The target is nucleoside diphosphate kinase from the Terrabacteria group.

Target sequence: MADKQRSLVLIKPDAVRREIAGTIISVYEDNGLKIVAMKMMKLDREFAEEHYAEHKGKSFFENLIRTITSSELIAMVLEGEDAIERIRALNGKSDPAKAAEGTIRNRFALNGTENSVHASDCPVSAEREIAHWFPELK

Starting minibinder sequence: QNEYIRLYFRLLPDDEEGRRLRRDFLRTFRWYTRRYERARRAGDRDDADDALEKFERYARFQIRRARAAAARR

Here is the predicted structure of the unmutated complex.
Amino acid sequence: MADKQRSLVLIKPDAVRREIAGTIISVYEDNGLKIVAMKMMKLDREFAEEHYAEHKGKSFFENLIRTITSSELIAMVLEGEDAIERIRALNGKSDPAKAAEGTIRNRFALNGTENSVHASDCPVSAEREIAHWFPELK
Amino acid sequence: QNEYIRLYFRLLPDDEEGRRLRRDFLRTFRWYTRRYERARRAGDRDDADDALEKFERYARFQIRRARAAAARR
């Protein structure tokens, strides 16, 4: 109980438009991950650039910004024991061609950029991302 | 590996914020080292390479930010 982690999780615009958000949320809850915050929003460019700041200057950066700002997404804070690694396992590898069978990205992702979901990759990034997306949480 | 730690730590102020940034950098280094070691033991070469790449990206970004902050001082 004491060693709960939190991760920032997004259901990306491509998944929301395809009306599979409920299916994705069920995967997390069925695996013991607790929703501690959730909101639907559409990003402006400035907000998206802060989220993807580590990728600035990469050839794929503009495509990331375009896709994440294209329509509404669902942002969540999920909590659970070893949540960061457990959510990564449920999501699958970012390239859907390499994502293990049964993972969210294997089942639903369209390509490497429109890959349905995001999750924080390490504790320090989770802390930063949660503060950025959910400043109202203490 | 240690090269990023030495380079980053030189750029940080000798105050509470600098101490916090050093701690965060070391936490992140340890996190990806553990992921790398797990992936290697499991024979998952792609995940091992991914762990290295992600730490390098984080480290380069932190160094870039630290240089910018130092230049403003």

Nothing here has been assayed: all structures and effects on binding are a model's predictions.

In round 1, with Asp46Asn and Arg57Ala applied to the starting binder, predicted binding is greatly reduced. The substitutions remove the charges that pair Asp46 with target Lys98 and Arg57 with target Glu54, along with the long arginine side chain that rests against target Glu54 and His55. The variant cannot be placed reliably, and either loss could be responsible. The starting design remains the running best.

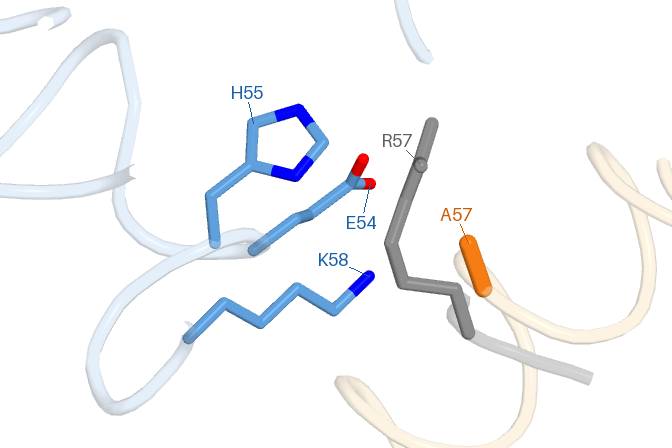
Arg57Ala near target Glu54, His55 and Lys58, with the old side chain gray, the new one orange and target residues blue. The close-ups each come from a single predicted structure, whose polar contacts are dashed; a bond that most other predictions lack is treated as absent in the text.

In round 2, the expectation is that Trp31Leu with Phe61Asp sharply weakens binding. Trp31, on binder helix 2, lies against target Ile84, Glu85, Cys122 and Pro123 and hydrogen-bonds to the Asp121 backbone, while Phe61, on binder helix 3, covers target Ala53 and Glu54. Leucine cannot donate that hydrogen bond, and aspartate would bring negative charge toward Glu54. No dependable pose emerges, and neither substitution is kept.

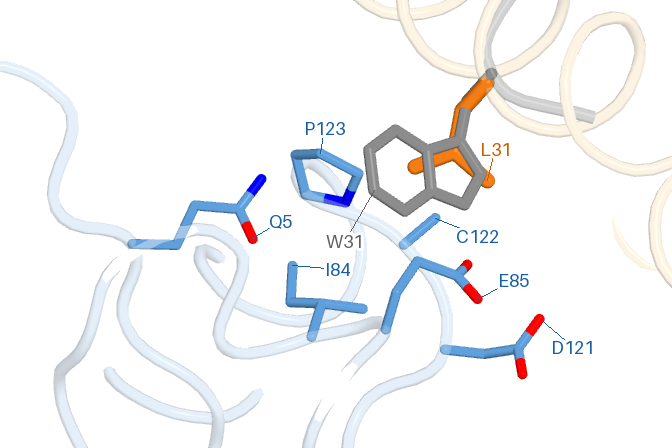
Trp31Leu overlaid on the earlier pose, with target Ile84, Glu85, Asp121, Cys122 and Pro123.

In round 3, the model suggests that Asp24Ile leaves affinity lower than before. Asp24, on binder helix 2, touches target Val124 and sits near the like-charged Glu127. Removing that charge might seem helpful, but the binder adopts a different pose, with Ile24 against target Ile20 and Phe108. The hydrophobic side chain may favor this competing patch. Asp24 stays.

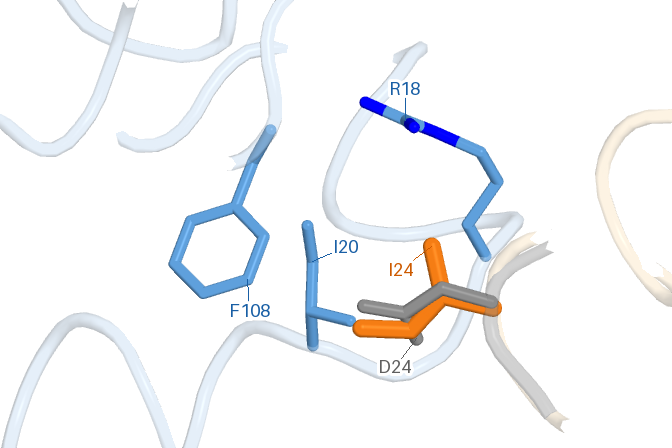
Asp24Ile, with the old binder overlaid on the new pose, near target Arg18, Ile20 and Phe108.

In round 4, the combination of Arg6Tyr, Asp50Glu, Lys54Arg and Phe61Val is predicted to be roughly neutral for binding. On binder helix 3, Arg54 gains a salt bridge to target Asp121, Glu50 gives up the one to target Arg88, and Val61 reaches target Glu54 but not Ala53. Binder position 6 stays out of contact. The salt bridges from binder Arg35 and Asp46 to target Glu85 and Lys98 also disappear. Gains and losses may offset each other, and the running best is unchanged.

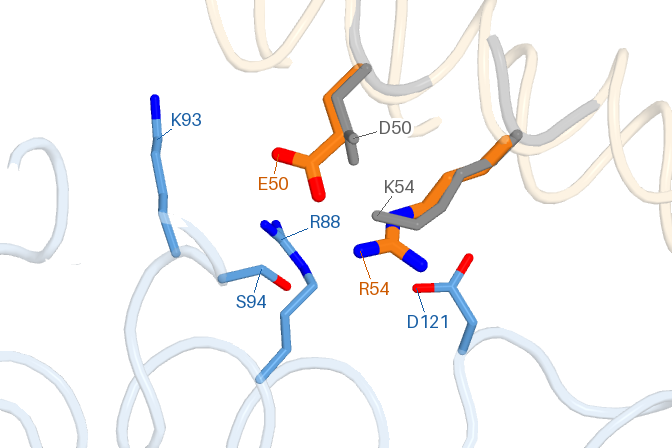
Lys54Arg and Asp50Glu with target Arg88, Lys93, Ser94 and Asp121.

In round 5, Thr28Glu, Trp31Arg, Lys54Thr and Ile63Leu together severely weaken modelled binding. Arginine replaces the binder's tryptophan ring with a flexible, charged chain, probably a poor match for target Ile84, Cys122 and Pro123. Binder Thr28 only grazes the target, Lys54 leans on target Asp121, and binder Ile63 has no lasting contact. Position 31 is thus the likeliest cause, though no trustworthy pose is available to check. The set is dropped.

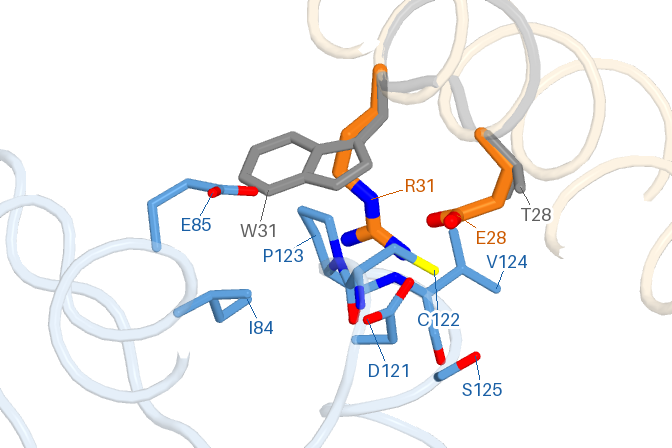
Trp31Arg and Thr28Glu overlaid on the earlier pose, with target Ile84, Glu85 and Asp121 through Ser125.

In round 6, if Thr28Glu, Arg45Glu, Asp46Glu and Asp50Glu were made, binding would probably be compromised. Binder Asp46 and Asp50 pair with target Lys98 and Arg88, and glutamate preserves their charge while lengthening their reach. The other substitutions make the binder more negative, perhaps unhelpfully at a site rich in acids. The new pose is too uncertain to distinguish these effects, and the running best stands.

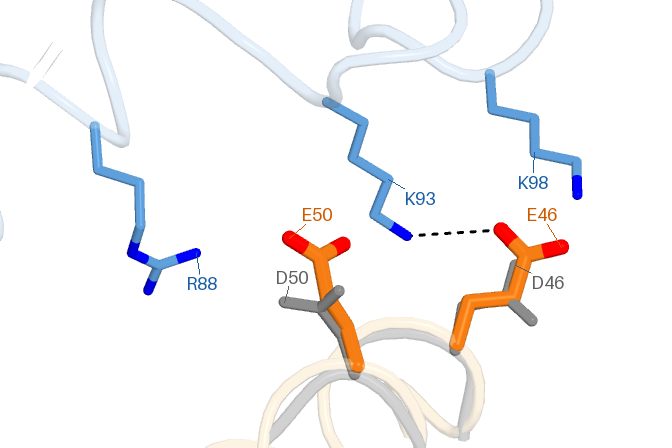
Asp46Glu and Asp50Glu with target Arg88, Lys93 and Lys98.

In round 7, with Arg6Lys and Glu56Arg applied, predicted binding is essentially maintained. These positions, on binder helices 1 and 3, have no persistent target contact before or after, which presumably explains why even a charge reversal is tolerated. Neither is carried forward.

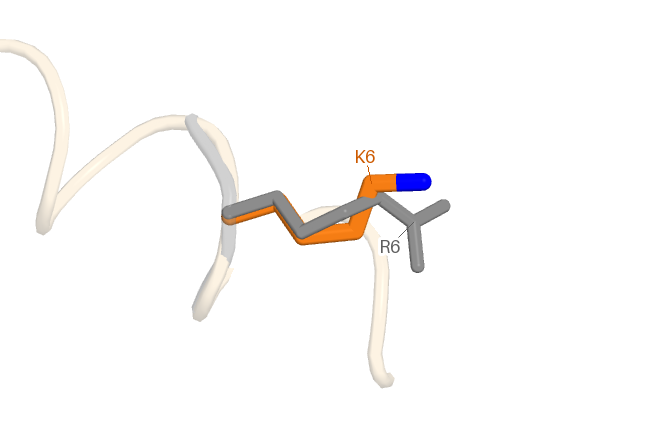
Arg6Lys, with no target residue near enough to draw.

In round 8, Asp46Arg is expected to weaken binding drastically. This lone substitution on binder helix 3 turns the acidic partner of target Lys98 into a positive residue, and the binder no longer finds a reliable placement. Repulsion from Lys98 and nearby target Lys93 is a plausible reason. Asp46 is retained.

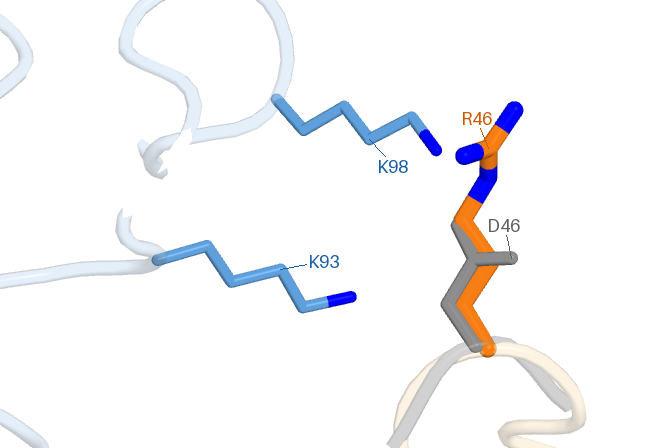
Asp46Arg overlaid on the earlier pose, with target Lys93 and Lys98.

In round 9, the model suggests that Phe25Met with Arg60Glu leaves affinity higher than before. Neither position, on binder helices 2 and 3 respectively, steadily touches the target in either form, but binder Tyr58 now settles against target Val124. The benefit may be indirect, through an adjustment of the helices, and cannot be assigned to one substitution. Both enter the running best.

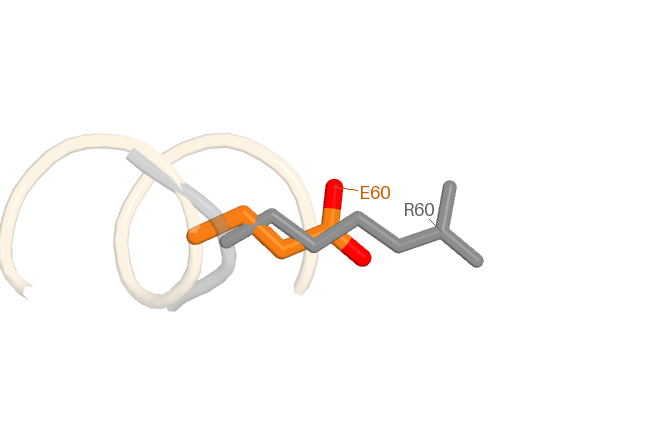
Arg60Glu, with no target residue near enough to draw.

In round 10, if Trp31Phe, Asp46Glu, Lys54Thr and Phe61Ile were made, binding would probably suffer. Binder Phe31 preserves the tryptophan's packing but lacks its hydrogen bond to the target Asp121 backbone, and binder Glu46 still pairs with target Lys98. Thr54 loses the lysine's salt bridge to target Asp121, Ile61 loses target Ala53, and binder Arg57 no longer lies along target Glu54 and His55. Several of these losses may add up, and the variant is set aside.

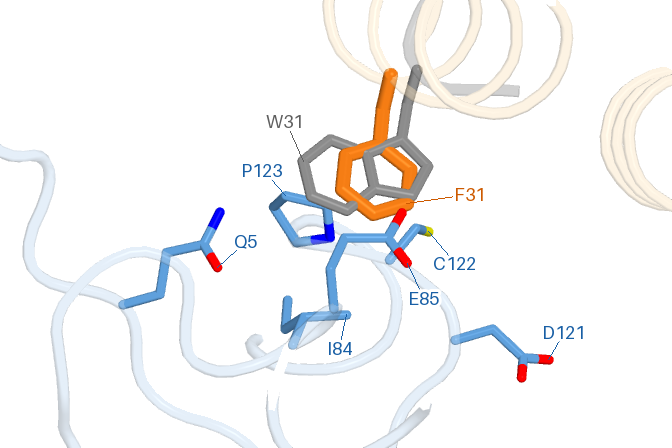
Trp31Phe with target Ile84, Glu85, Asp121, Cys122 and Pro123.

In round 11, Trp31Asn with Lys54Glu is predicted to be highly detrimental. Asparagine is probably too small and polar to cover target Ile84, Cys122 and Pro123, while glutamate would face target Asp121 with a like charge where lysine forms a salt bridge. No convincing complex results, and both are discarded.

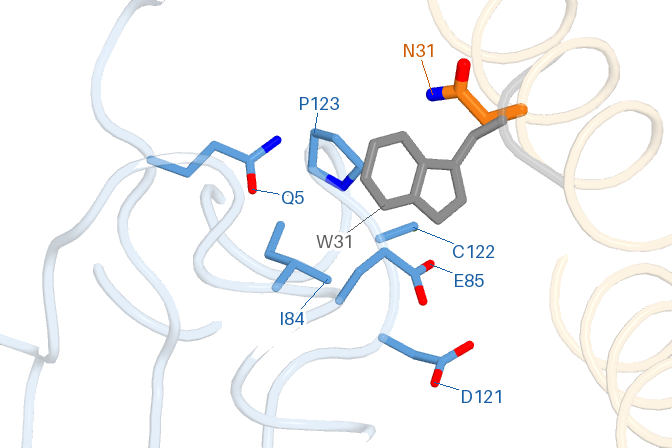
Trp31Asn overlaid on the earlier pose, with target Ile84, Asp121, Cys122 and Pro123.

In round 12, with Pro13Ala applied, computed binding is enhanced. The position lies in a binder loop and has no stable target contact with either side chain. Elsewhere, binder Lys54 loses both its proximity to the like-charged target Arg88 and its salt bridge to target Asp121. These contacts do not clearly explain the gain. Ala13 joins the running best.

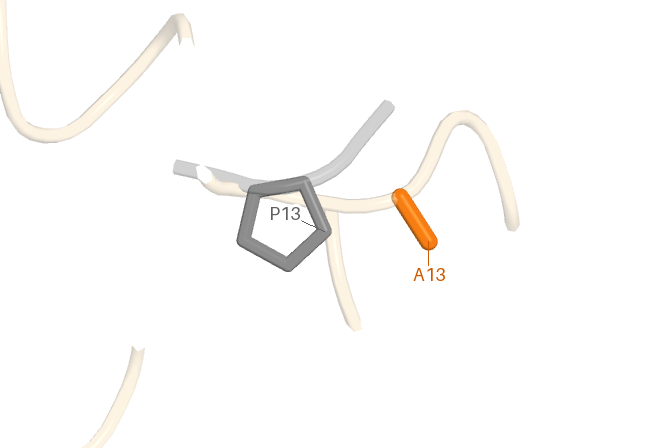
Pro13Ala, with the old binder overlaid on the new pose and no target residue near enough to draw.

In round 13, the expectation is that Arg27Val, Arg35Lys, Asp44Gly and Phe61Met greatly weaken binding. Valine and glycine cannot form the salt bridges that binder Arg27 and Asp44 make with target Glu127 and Lys93. Lysine keeps the charge of binder Arg35 but lacks the branched group that probably lets it engage target Glu85 and the Asp121 backbone together. Methionine removes the ring beside target Ala53. With the pose unresolved, the cost cannot be apportioned, and none is kept.

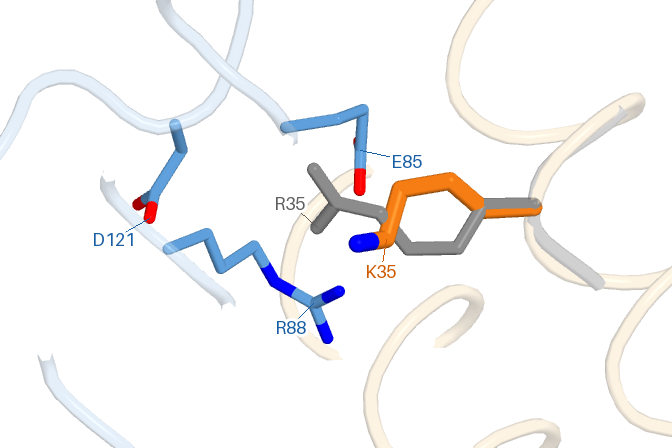
Arg35Lys overlaid on the earlier pose, with target Glu85, Arg88 and Asp121.

In round 14, the model suggests that Asp50Glu leaves affinity about where it was. The longer acid loses the salt bridge to target Arg88, and binder Arg35 loses its bonds to target Glu85 and the Asp121 backbone. Binder Lys54 regains its salt bridge to target Asp121, possibly in compensation. The running best does not change.

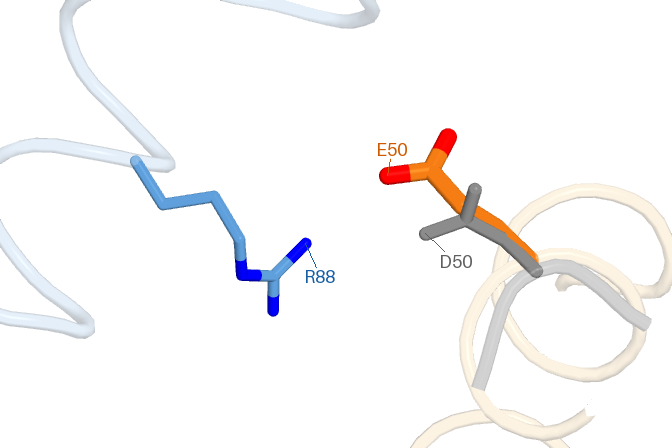
Asp50Glu with target Arg88.

In round 15, the combination of Phe29Tyr, Glu37Arg, Asp50Glu and Lys54Ser is predicted to be beneficial. Positions 29 and 37, on binder helix 2, remain without steady target contact. Binder Glu50 only brushes target Arg88, where aspartate forms a salt bridge, and binder Ser54 hardly reaches target Asp121, on which lysine rests. These diminished contacts do not account for the improvement, and no single substitution can be credited. All four pass into the running best.

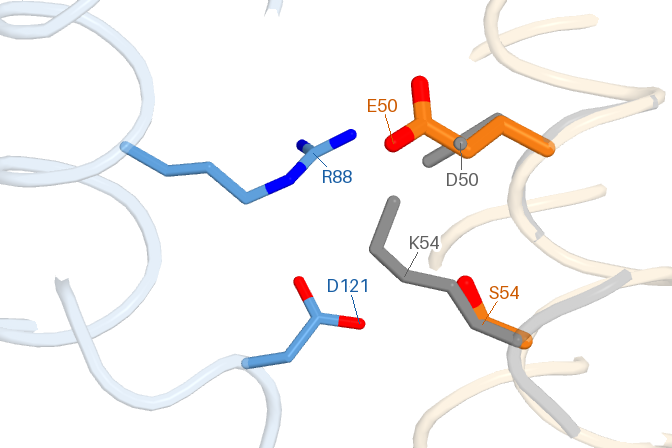
Asp50Glu and Lys54Ser with target Arg88 and Asp121.

In round 16, Asp24Tyr, Arg27Tyr, Asp47Gln and Tyr58Glu strongly weaken modelled binding. Binder Asp24, Arg27 and Tyr58 all surround target Val124, so the substitutions add bulky rings and a new acid around that nonpolar residue. They also remove the charges pairing binder Arg27 and Asp47 with target Glu127 and Arg88. Any of these changes might explain why no secure pose is found, and the set is rejected.

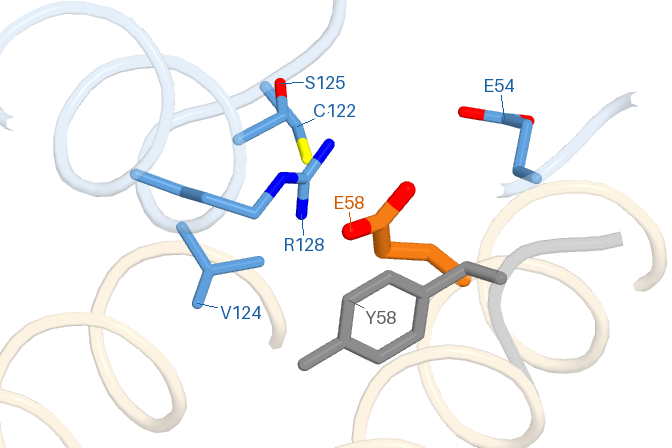
Tyr58Glu with target Glu54, Cys122, Val124, Ser125 and Arg128.

In round 17, if Trp31Val were made, binding would probably be compromised. Valine holds on to target Pro123 but loses Ile84, Glu85, Cys122 and the hydrogen bond to the Asp121 backbone. Binder Arg27 also leaves target Val124, and binder Asp47 switches from target Arg88 to Lys93. This isolated substitution suggests that the large ring both covers its own patch and positions the rest of the interface. Trp31 stays.

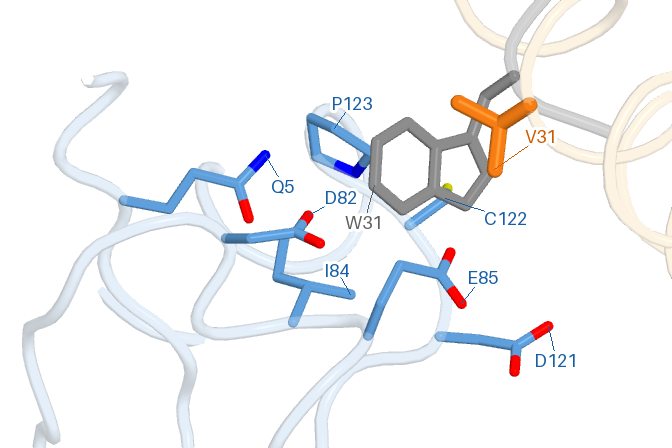
Trp31Val with target Ile84, Glu85, Asp121, Cys122 and Pro123.

In round 18, Asp47Val with Phe61Trp is computed to be detrimental to binding. Binder Trp61 keeps target Ala53 and Glu54 and adds Arg128, but Val47 forfeits the salt bridge to target Arg88. Binder Tyr32 and Arg35 lose some of their hold on target Asp121, although binder Asp46 gains a pairing with target Lys93. The central losses apparently outweigh the additions, and the running best is retained.

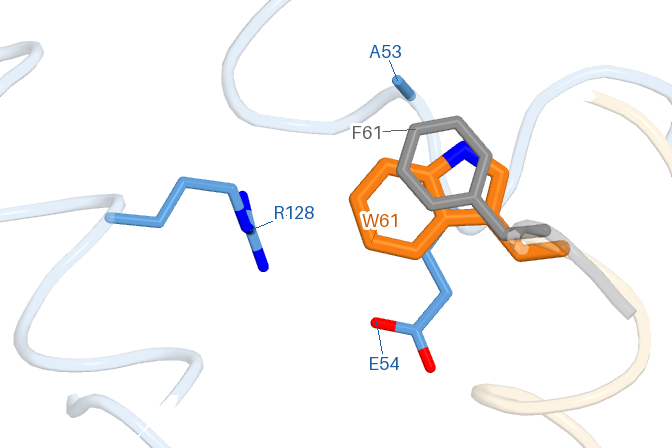
Phe61Trp with target Ala53, Glu54 and Arg128.

In round 19, with Trp31Arg and Asp46Arg applied, predicted binding is greatly reduced. The binder gives up its ring against target Ile84 and Pro123 and reverses the charge facing target Lys98, leaving its placement uncertain. Asp46Arg alone has a large predicted cost in round 8, so the share due to Trp31Arg is unknown. Neither is adopted.

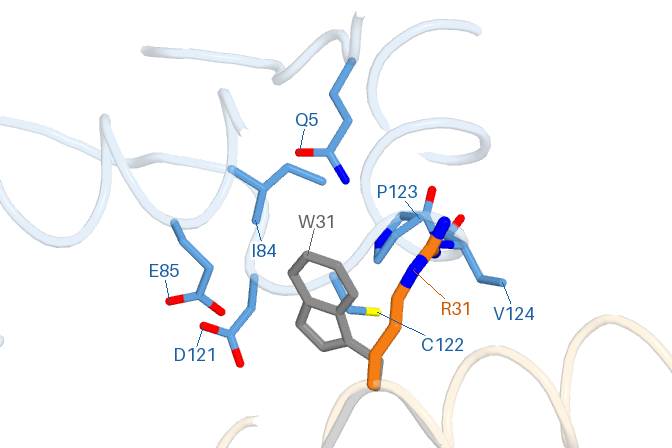
Trp31Arg overlaid on the earlier pose, with target Ile84, Glu85 and Asp121 through Val124.

The best design overall is that of round 15, carrying Pro13Ala, Phe25Met, Phe29Tyr, Glu37Arg, Asp50Glu, Lys54Ser and Arg60Glu. It is predicted to bind far better than the starting design, and its interface is modelled with confidence.

Final sequence: QNEYIRLYFRLLADDEEGRRLRRDMLRTYRWYTRRYRRARRAGDRDDADEALESFERYAEFQIRRARAAAARR

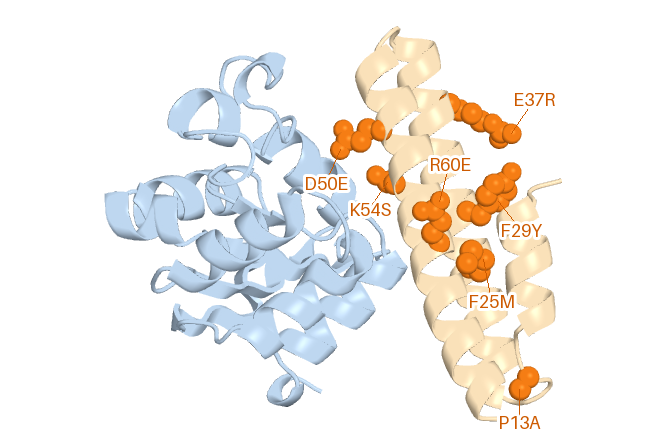
The final complex, with the target pale blue, the binder pale orange and side chains that differ from the start as orange spheres.

The predictions favor a binder built around Trp31, whose ring covers target Ile84, Glu85, Cys122 and Pro123 and hydrogen-bonds to the Asp121 backbone. Every variant replacing it fares worse, though only valine is tried alone. On the same helix, binder Tyr32 and Arg35 donate hydrogen bonds to target Asp121, and Arg35 and Arg27 supply positive charge for target Glu85 and Glu127. The target's basic Lys93, Lys98 and Arg88 are met by acids at binder positions 44, 46 and 47, with the clearest evidence at 46. Binder Asp24 and Tyr58 flank target Val124, while the long Arg57 and aromatic Phe61 cover target Ala53 through His55. Most of these roles are inferred from contacts and combined substitutions.

The predictions argue against a small or charged residue at binder position 31, a positive one at 46, isoleucine at 24, and combinations that strip the charge from 27, 44, 47 or 57. Salt bridges from positions 50 and 54 appear dispensable. Every predicted gain leaves the main contact residues in place and includes a substitution outside the interface, so the favored approach is to preserve those anchors and vary the scaffold around them.